Side-chain replacements in a minibinder against LacB

The target surface considered here belongs to LacB, a subunit of bacterial galactose-6-phosphate isomerase. It spans an early helix, a short strand with the loop that follows, and a stretch near the C-terminus. All structures and binding outcomes below come from computation, and none has been measured.

Target sequence: MVISIGCDHIVPDIKMKISEYLKSKGHTVIDNGTYDFVRTHYPIFGKAAAEKVASGEADLGVILCGTGVGISNSANKVKGIRAALVRDVGTARYAKEYLNANVIAVGGRITGIGLIENIIDVFLEAKYKPTKENQEIIKGIDELIENDKGQFGNEHFFDEFIEKWDNGGYPKE

Starting binder, 66 residues: GTLDPNDDPAEVERLRERFGRLARRYYERYGAEAIAVMESYGVLTLQASAAELREFIAYARRKLAQ

Computed backbone of the complex, before any changes:
């Protein structure tokens, strides 16, 4: 499969290890960043990783930040994305089997690497199990996001935020 | 990695940025072994010292030049 990955500056080491794990299993990895511990923001990389899945360039996504919460929220703003924040294999399986999740989010600082690998294995192996009920729920979820012409594929979407950041408008580490 | 209280914070930040660009190239070329090497230099952490960053940068430049 082609897997899109992304993270913030908290867990680029974990992301790189997950990338090598996926490649070792025969997957192609699209790595959207970040690549170092220089402070950045997870919405940038959550959006980038999710858009590769929404466009069909990638089959599935795996995204990380410290807890997984913020990057999951950000990915879910991309039309066609169903990102599931998970902390165990049971919820990973459920997200795939019942909700046809196409992105998994994990907290790289709160989840051991072995468990992350197990979560990914279950997410990739599990198959969506369509029912009338879950098809209607998924349709309802997907329809919450309207046309995203100003958002999707716009590499400048965060420029105002980044400019304020670069000009010292926010605290730095 | 172990922060050095004698380091200039501005120099550490410049080295961290240089590290980031170089680490990406090094990782792209050497894969999993690059991760192990960067860990052994103590640079895969927010707490890397300027000396640790300089040592890895010098090493990685030599490797990438081969």
């Amino acid at each position: 499969m082609v897997i899109s990955i992304g993270c913030d500056h908290i867990v680029p080491d974990i992301k790189m290890k997950i990338s090598e794990y996926l490649k070792s299993k025969g997957h192609t990895v699209i790595d959207n960043g970040t690549y170092d511990f220089v402070r950045t923001h997870y919405p940038i990389f959550g959006k980038a990783a999710a858009e590769k899945v929404a466009s069909g360039e990638a089959d599935l996504g795996v995204i990380l930040c410290g807890t997984g919460v913020g990057i999951s929220n950000s990915a879910n703003k991309v039309k066609g994305i169903r990102a599931a924040l998970v902390r165990d294999v049971g919820t990973a399986r459920y997200a795939k089997e019942y909700l046809n999740a196409n992105v998994i989010a994990v907290g790289g600082r709160i989840t051991g690497i072995g468990l992350i690998e197990n979560i990914i294995d279950v997410f990739l192996e599990a198959k969506y199990k369509p029912t009338k009920e879950n098809q209607e729920i998924i349709k309802g979820i997907d329809e919450l996001i309207e046309n995203d012409k100003g958002q999707f594929g716009n590499e400048h979407f965060f420029d105002e935020f980044i400019e304020k950041w670069d000009n010292g408008g926010y605290p730095k580490e | 990695g172990t922060l050095d209280p004698n380091d200039d914070p501005a120099e550490v930040e410049r080295l961290r940025e240089r590290f980031g660009r170089l680490a990406r190239r090094y990782y792209e070329r050497y894969g999993a072994e690059a991760i192990a090497v960067m860990e052994s230099y103590g640079v895969l952490t927010l707490q890397a010292s300027a000396a640790e960053l300089r040592e890895f940068i010098a090493y990685a430049r030599r490797k990438l030049a081969q």

The early helix presents target D13, M16, K17, S19 and E20. The strand and loop run from target D31 to V38, and the C-terminal stretch supplies W165, D166 and G168. Below, residues belong to the binder unless marked as the target's. Each variant is built on and compared with the reference, the best design up to that point. The first reference is the starting binder, which the model cannot place on the target with confidence, so its residues have no reliable contacts.

The first variant, Y27T, exchanges an aromatic ring in helix 1 for a small, branched side chain. Predicted binding is reduced. The placement remains uncertain, so no contact explains the loss.

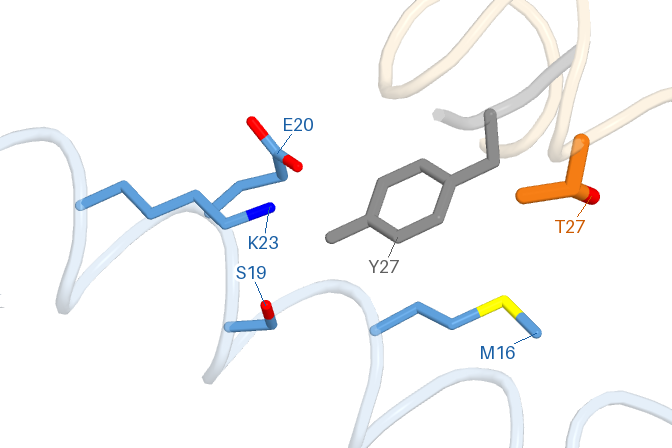
Y27T with target M16, S19, E20 and K23; in the close-ups the old side chain is gray, the new one orange and target residues blue. Dashes in these pictures mark polar contacts in a single prediction; the description keeps to bonds found in a majority of the models.

T45D puts a negative charge in place of a loop threonine. Predicted binding is essentially unchanged, and the reference stays. D45 grazes target F37, apparently to little effect.

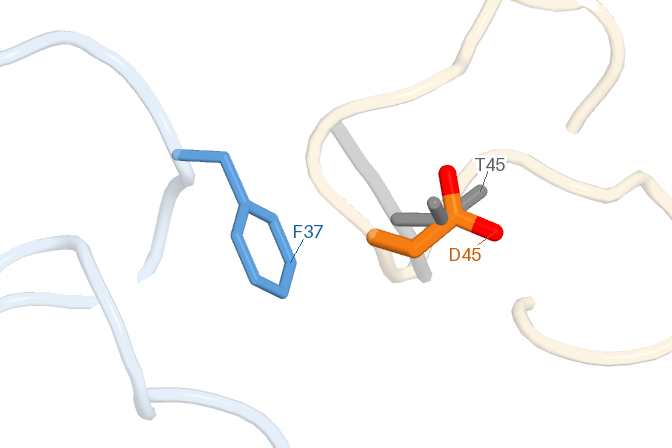
T45D beside target F37.

E39Q neutralizes a glutamate in helix 2, and predicted binding is reduced. The charge may matter, although this variant has no dependable pose to show why.

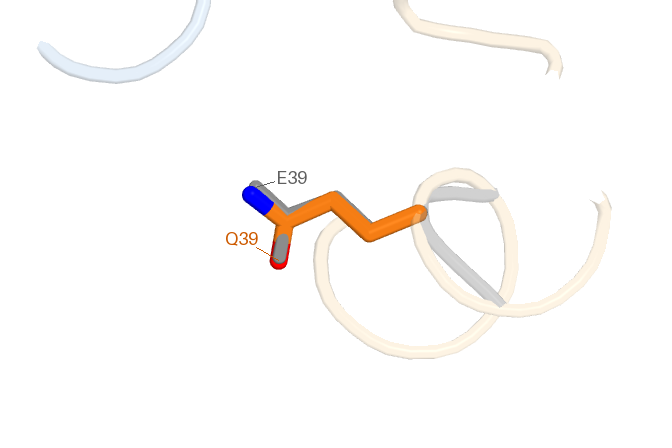
E39Q, with the old binder laid onto the new pose and no target residue near enough to draw.

G31K adds a long, positive side chain to the loop after helix 1. The result is reduced predicted binding, again without a settled position. Glycine allows backbone angles that lysine disfavors, and the turn may need them.

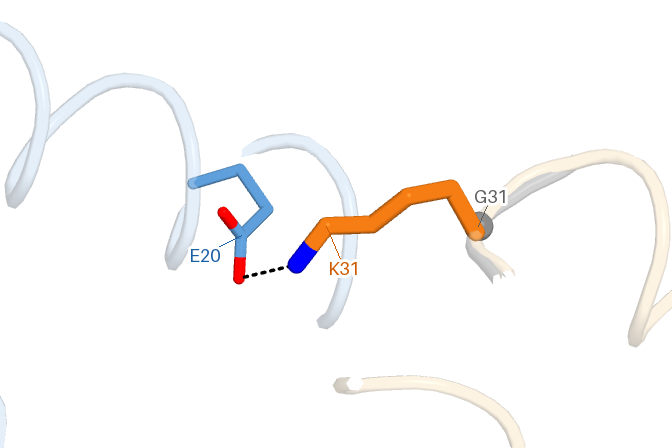
G31K and target E20, with the old binder laid onto the new pose.

R16E reverses a charge in helix 1. Predicted binding is reduced and the pose stays unresolved. One possibility is that added negative charge suits this largely acidic surface poorly.

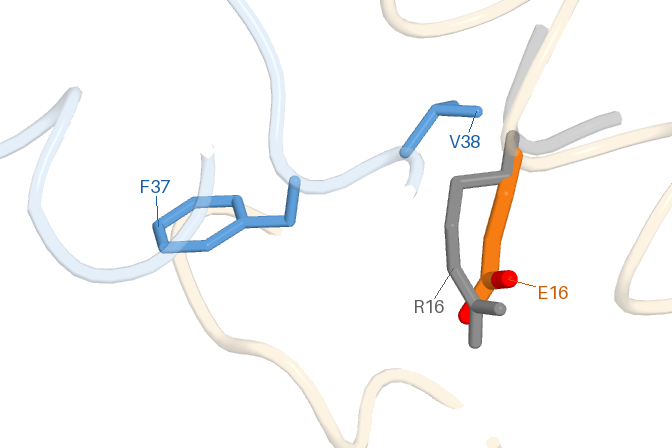
R16E near target F37 and V38.

With T45M, the loop threonine becomes a longer, nonpolar residue. This reduces predicted binding, and there are no trustworthy contacts to interpret.

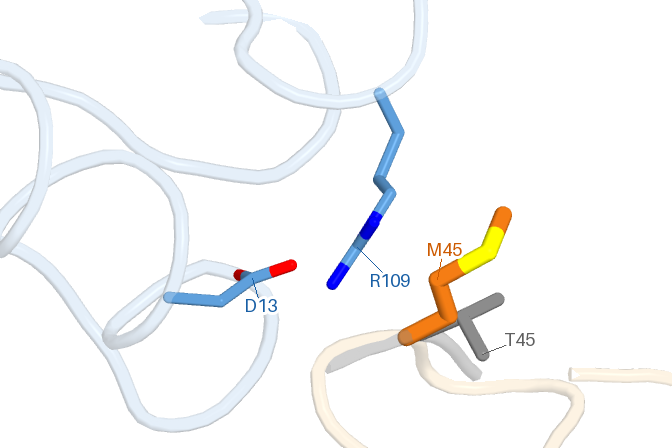
T45M with target D13 and R109, the old binder laid onto the new pose.

R16P replaces the helix 1 arginine with proline. Predicted binding is reduced, with no reliable placement. Besides removing the positive charge, as glutamate does, proline probably disturbs the helix.

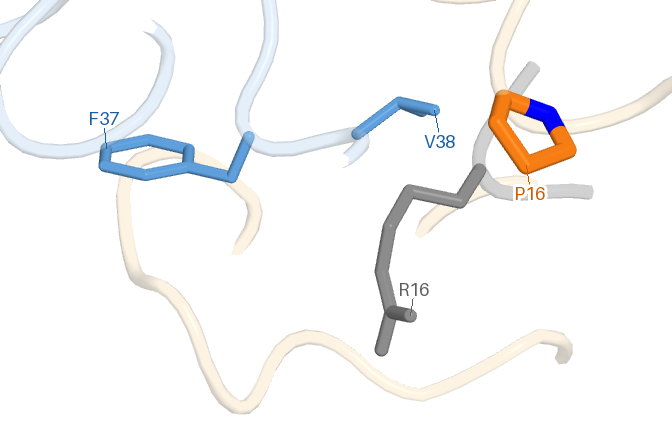
R16P near target F37 and V38.

E17Q+E39D neutralizes a glutamate in helix 1 and shortens one in helix 2. Together they reduce predicted binding. The pose is still uncertain, and their effects cannot be separated.

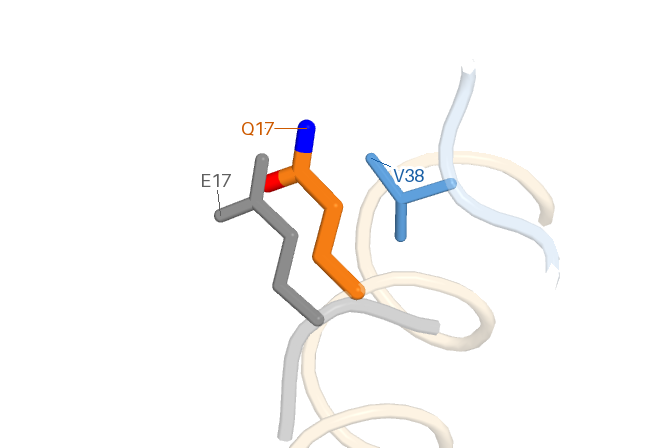
E17Q, one of the two replacements, beside target V38.

E13R+E17R turns two glutamates, one turn apart on helix 1, into arginines. Predicted binding is improved, and this variant becomes the reference. The binder now takes a defined position. R17 forms salt bridges with target D36 and D166, R13 hydrogen-bonds to the backbone of target W165 and D166, and both lie against target V38. Exchanging likely repulsion for attraction at these aspartates is a plausible cause, though neither replacement is tested alone.

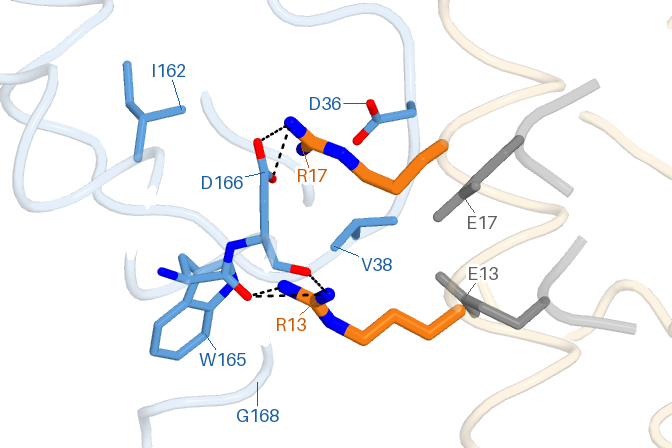
E13R+E17R among target D36, V38, W165, D166 and G168.

R16E is next applied to the new reference, in which R16 rests against target F37 and V38. Predicted binding is reduced, and the defined pose is lost. The long arginine stem probably covers these nonpolar residues better than glutamate can, while avoiding a negative charge near the target's aspartates.

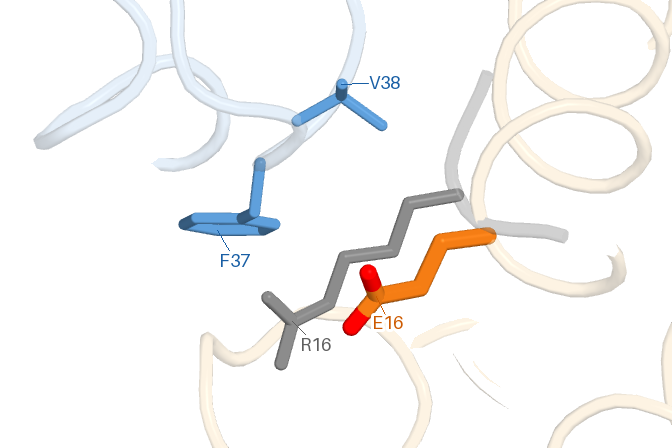
R16E in the binder carrying R13 and R17, with target F37 and V38.

I35E changes a helix 2 isoleucine that packs against target M16 and K17. Predicted binding is sharply reduced, and the model can no longer place the binder reliably. A carboxylate here is likely costly to bury against methionine, even with a lysine nearby.

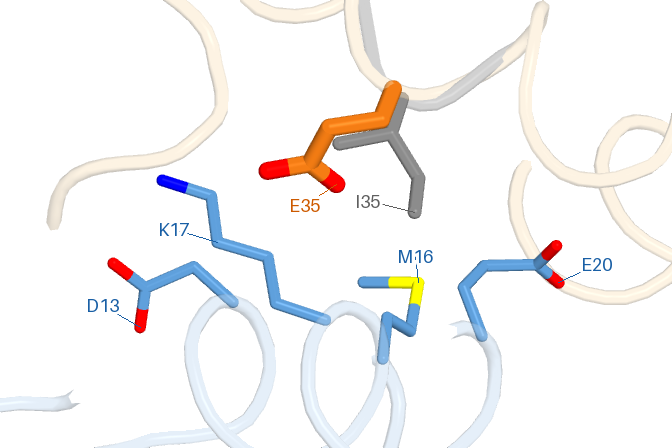
I35E laid onto the earlier pose, with target D13, M16, K17 and E20.

F19W+L44V enlarges a helix 1 ring that contacts target F37 and shortens a loop leucine that contacts target D13. The pair greatly reduces predicted binding and leaves the pose uncertain. Tryptophan may crowd the interface or valine may leave a gap, and either could account for the result.

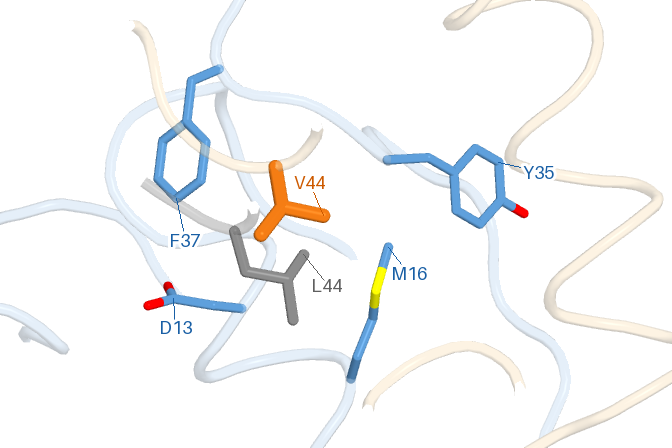
L44V, one of the two replacements, with target D13, M16, Y35 and F37.

G20A+T45I adds bulk at two points of light contact: G20 in helix 1, beside target Y35 and D36, and T45, beside target F37. Predicted binding is strongly reduced, with no dependable pose. There may be little spare room at one or both positions, but the variant does not distinguish them.

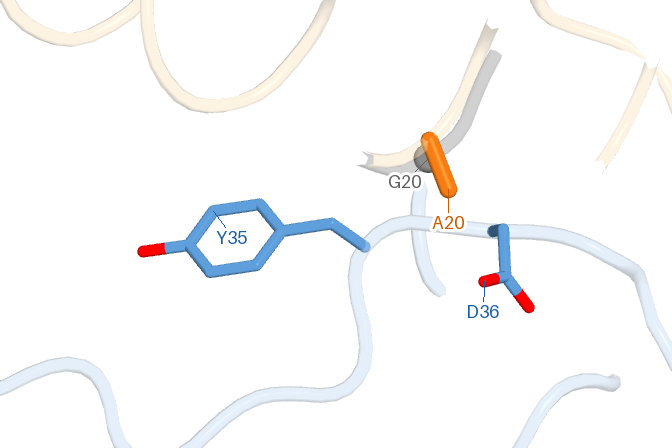
G20A, one of the two replacements, beside target Y35 and D36.

L46G removes a loop side chain that packs against target F37. Predicted binding is improved, and the replacement is carried forward. G46 only brushes target F37 and R16 loses its packing on that ring, while the backbone of A32 gains a hydrogen bond to target E20. A smaller, more flexible loop may let the binder settle differently, although the contacts alone do not clearly explain the gain.

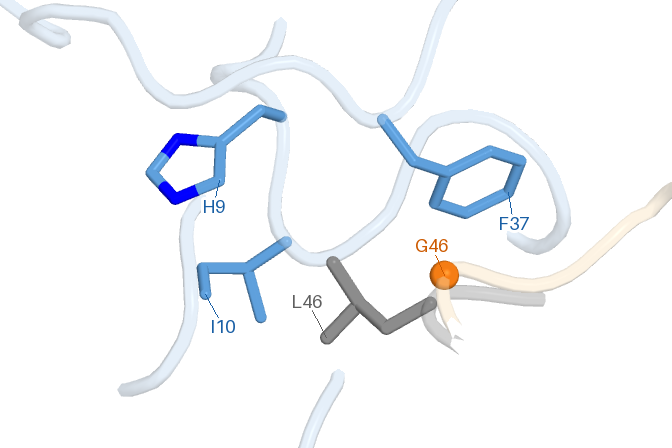
L46G with target H9, I10 and F37.

T45W places a large ring at the neighboring loop position, where threonine makes slight contact with target F37. A large reduction in predicted binding follows, and the pose becomes unreliable. Since methionine also fares poorly here and aspartate is tolerated, the position seems to prefer a small, polar side chain.

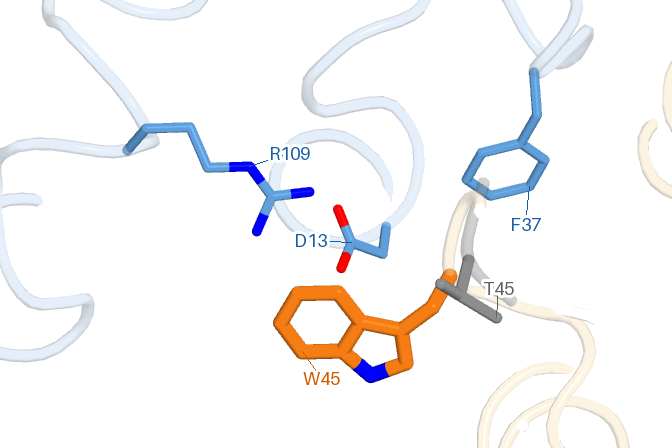
T45W with target D13, F37 and R109.

Y27H changes a tyrosine that, in the current reference, packs against target M16 and E20 and hydrogen-bonds to target S19, E20 and the backbone of M16. Predicted binding is greatly improved, making this the new reference. H27 keeps the packing on target M16 and the hydrogen bond to E20, gives up the other contacts, and now both packs against and hydrogen-bonds to target Y35. The compact polar ring appears well sized to link the target's helix and loop. Threonine, tried in the starting binder, may be too short to do so.

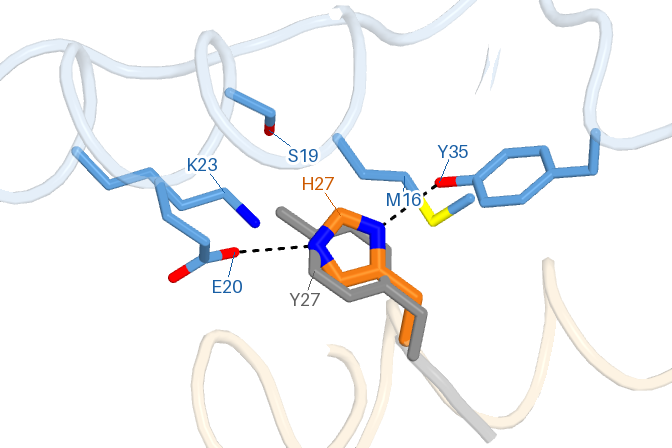
Y27H with target M16, S19, E20, K23 and Y35.

R13Y replaces an arginine that lies against target V38 and G168 and hydrogen-bonds to the backbone of target W165 and D166. The variant improves predicted binding and is kept. Y13 retains the packing and the bond to target W165 but not the bond to D166; elsewhere, I35 loses its packing on target E20. Positive charge thus seems unnecessary at position 13, and a rigid ring may cover this patch better than a flexible chain.

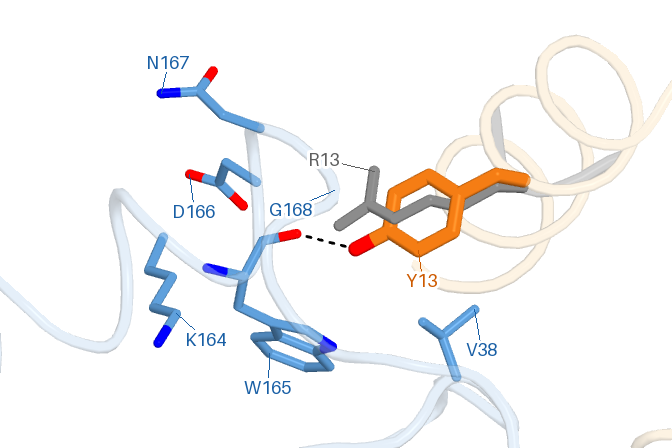
R13Y with target V38, W165, D166 and G168.

A23E lengthens and charges a helix 1 alanine that just reaches target Y35. Predicted binding is sharply reduced. E23 packs against target M16 and Y35, R24 gains a hydrogen bond to target Y35, and L44 gains packing on target M16. However, H27 loses its packing and hydrogen bond with target Y35, and R24 loses its bond to the backbone of target D31. The glutamate probably disrupts the arrangement around H27 while bringing charge into a nonpolar spot, which the new contacts do not offset.

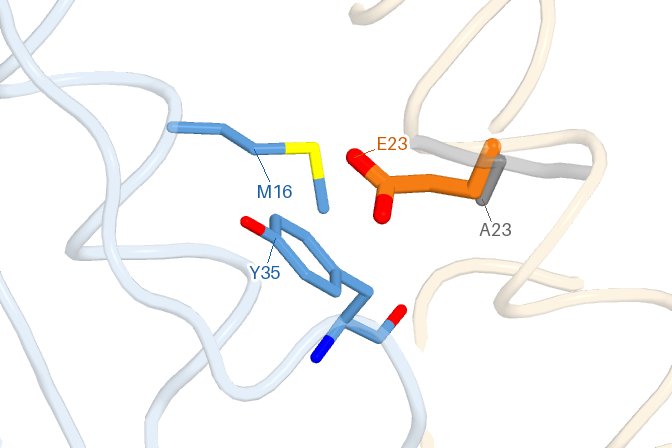
A23E with target M16 and Y35.

The best design overall is the last reference, E13Y+E17R+Y27H+L46G relative to the start. Its predicted binding is greatly improved over the starting binder, and its interface is modelled with confidence.

Final binder: GTLDPNDDPAEVYRLRRRFGRLARRYHERYGAEAIAVMESYGVLTGQASAAELREFIAYARRKLAQ

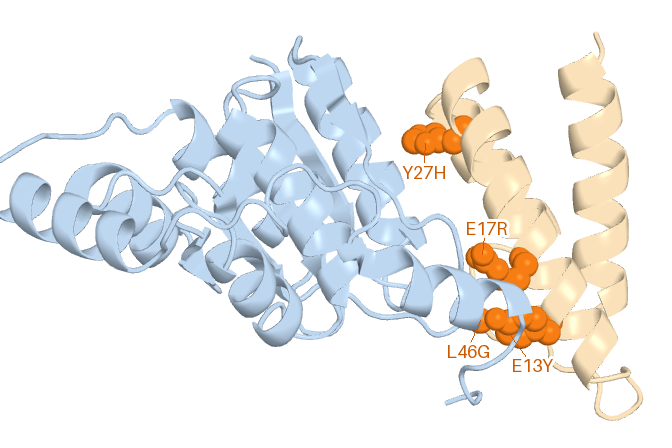
The final complex, with the target pale blue, the binder pale orange and side chains that differ from the start as orange spheres.

For this target, the predictions favor a binder whose first helix carries arginine at 17, paired with target D36 and D166, and tyrosine at 13, covering target V38 and G168 and bonding to the W165 backbone. Arginine at 16 adds packing on target V38. At 27 they favor a compact polar ring that joins target M16, E20 and Y35. In helix 2, nonpolar I35 sits against target M16 and K17, and acidic E39 forms a salt bridge with target K17. The modelled interface also includes F19 on target F37, L44 on target D13 and F37, R24 on target D31 and Y35, and A32 on target E20, though none of these is tested individually.

The predictions also favor keeping positions 23, 45 and 46 small and retaining glycine at 31, with weaker evidence for glycine at 20. They argue against glutamate at 16, 23 or 35, proline at 16, neutralizing E39, and bulky nonpolar side chains at 45.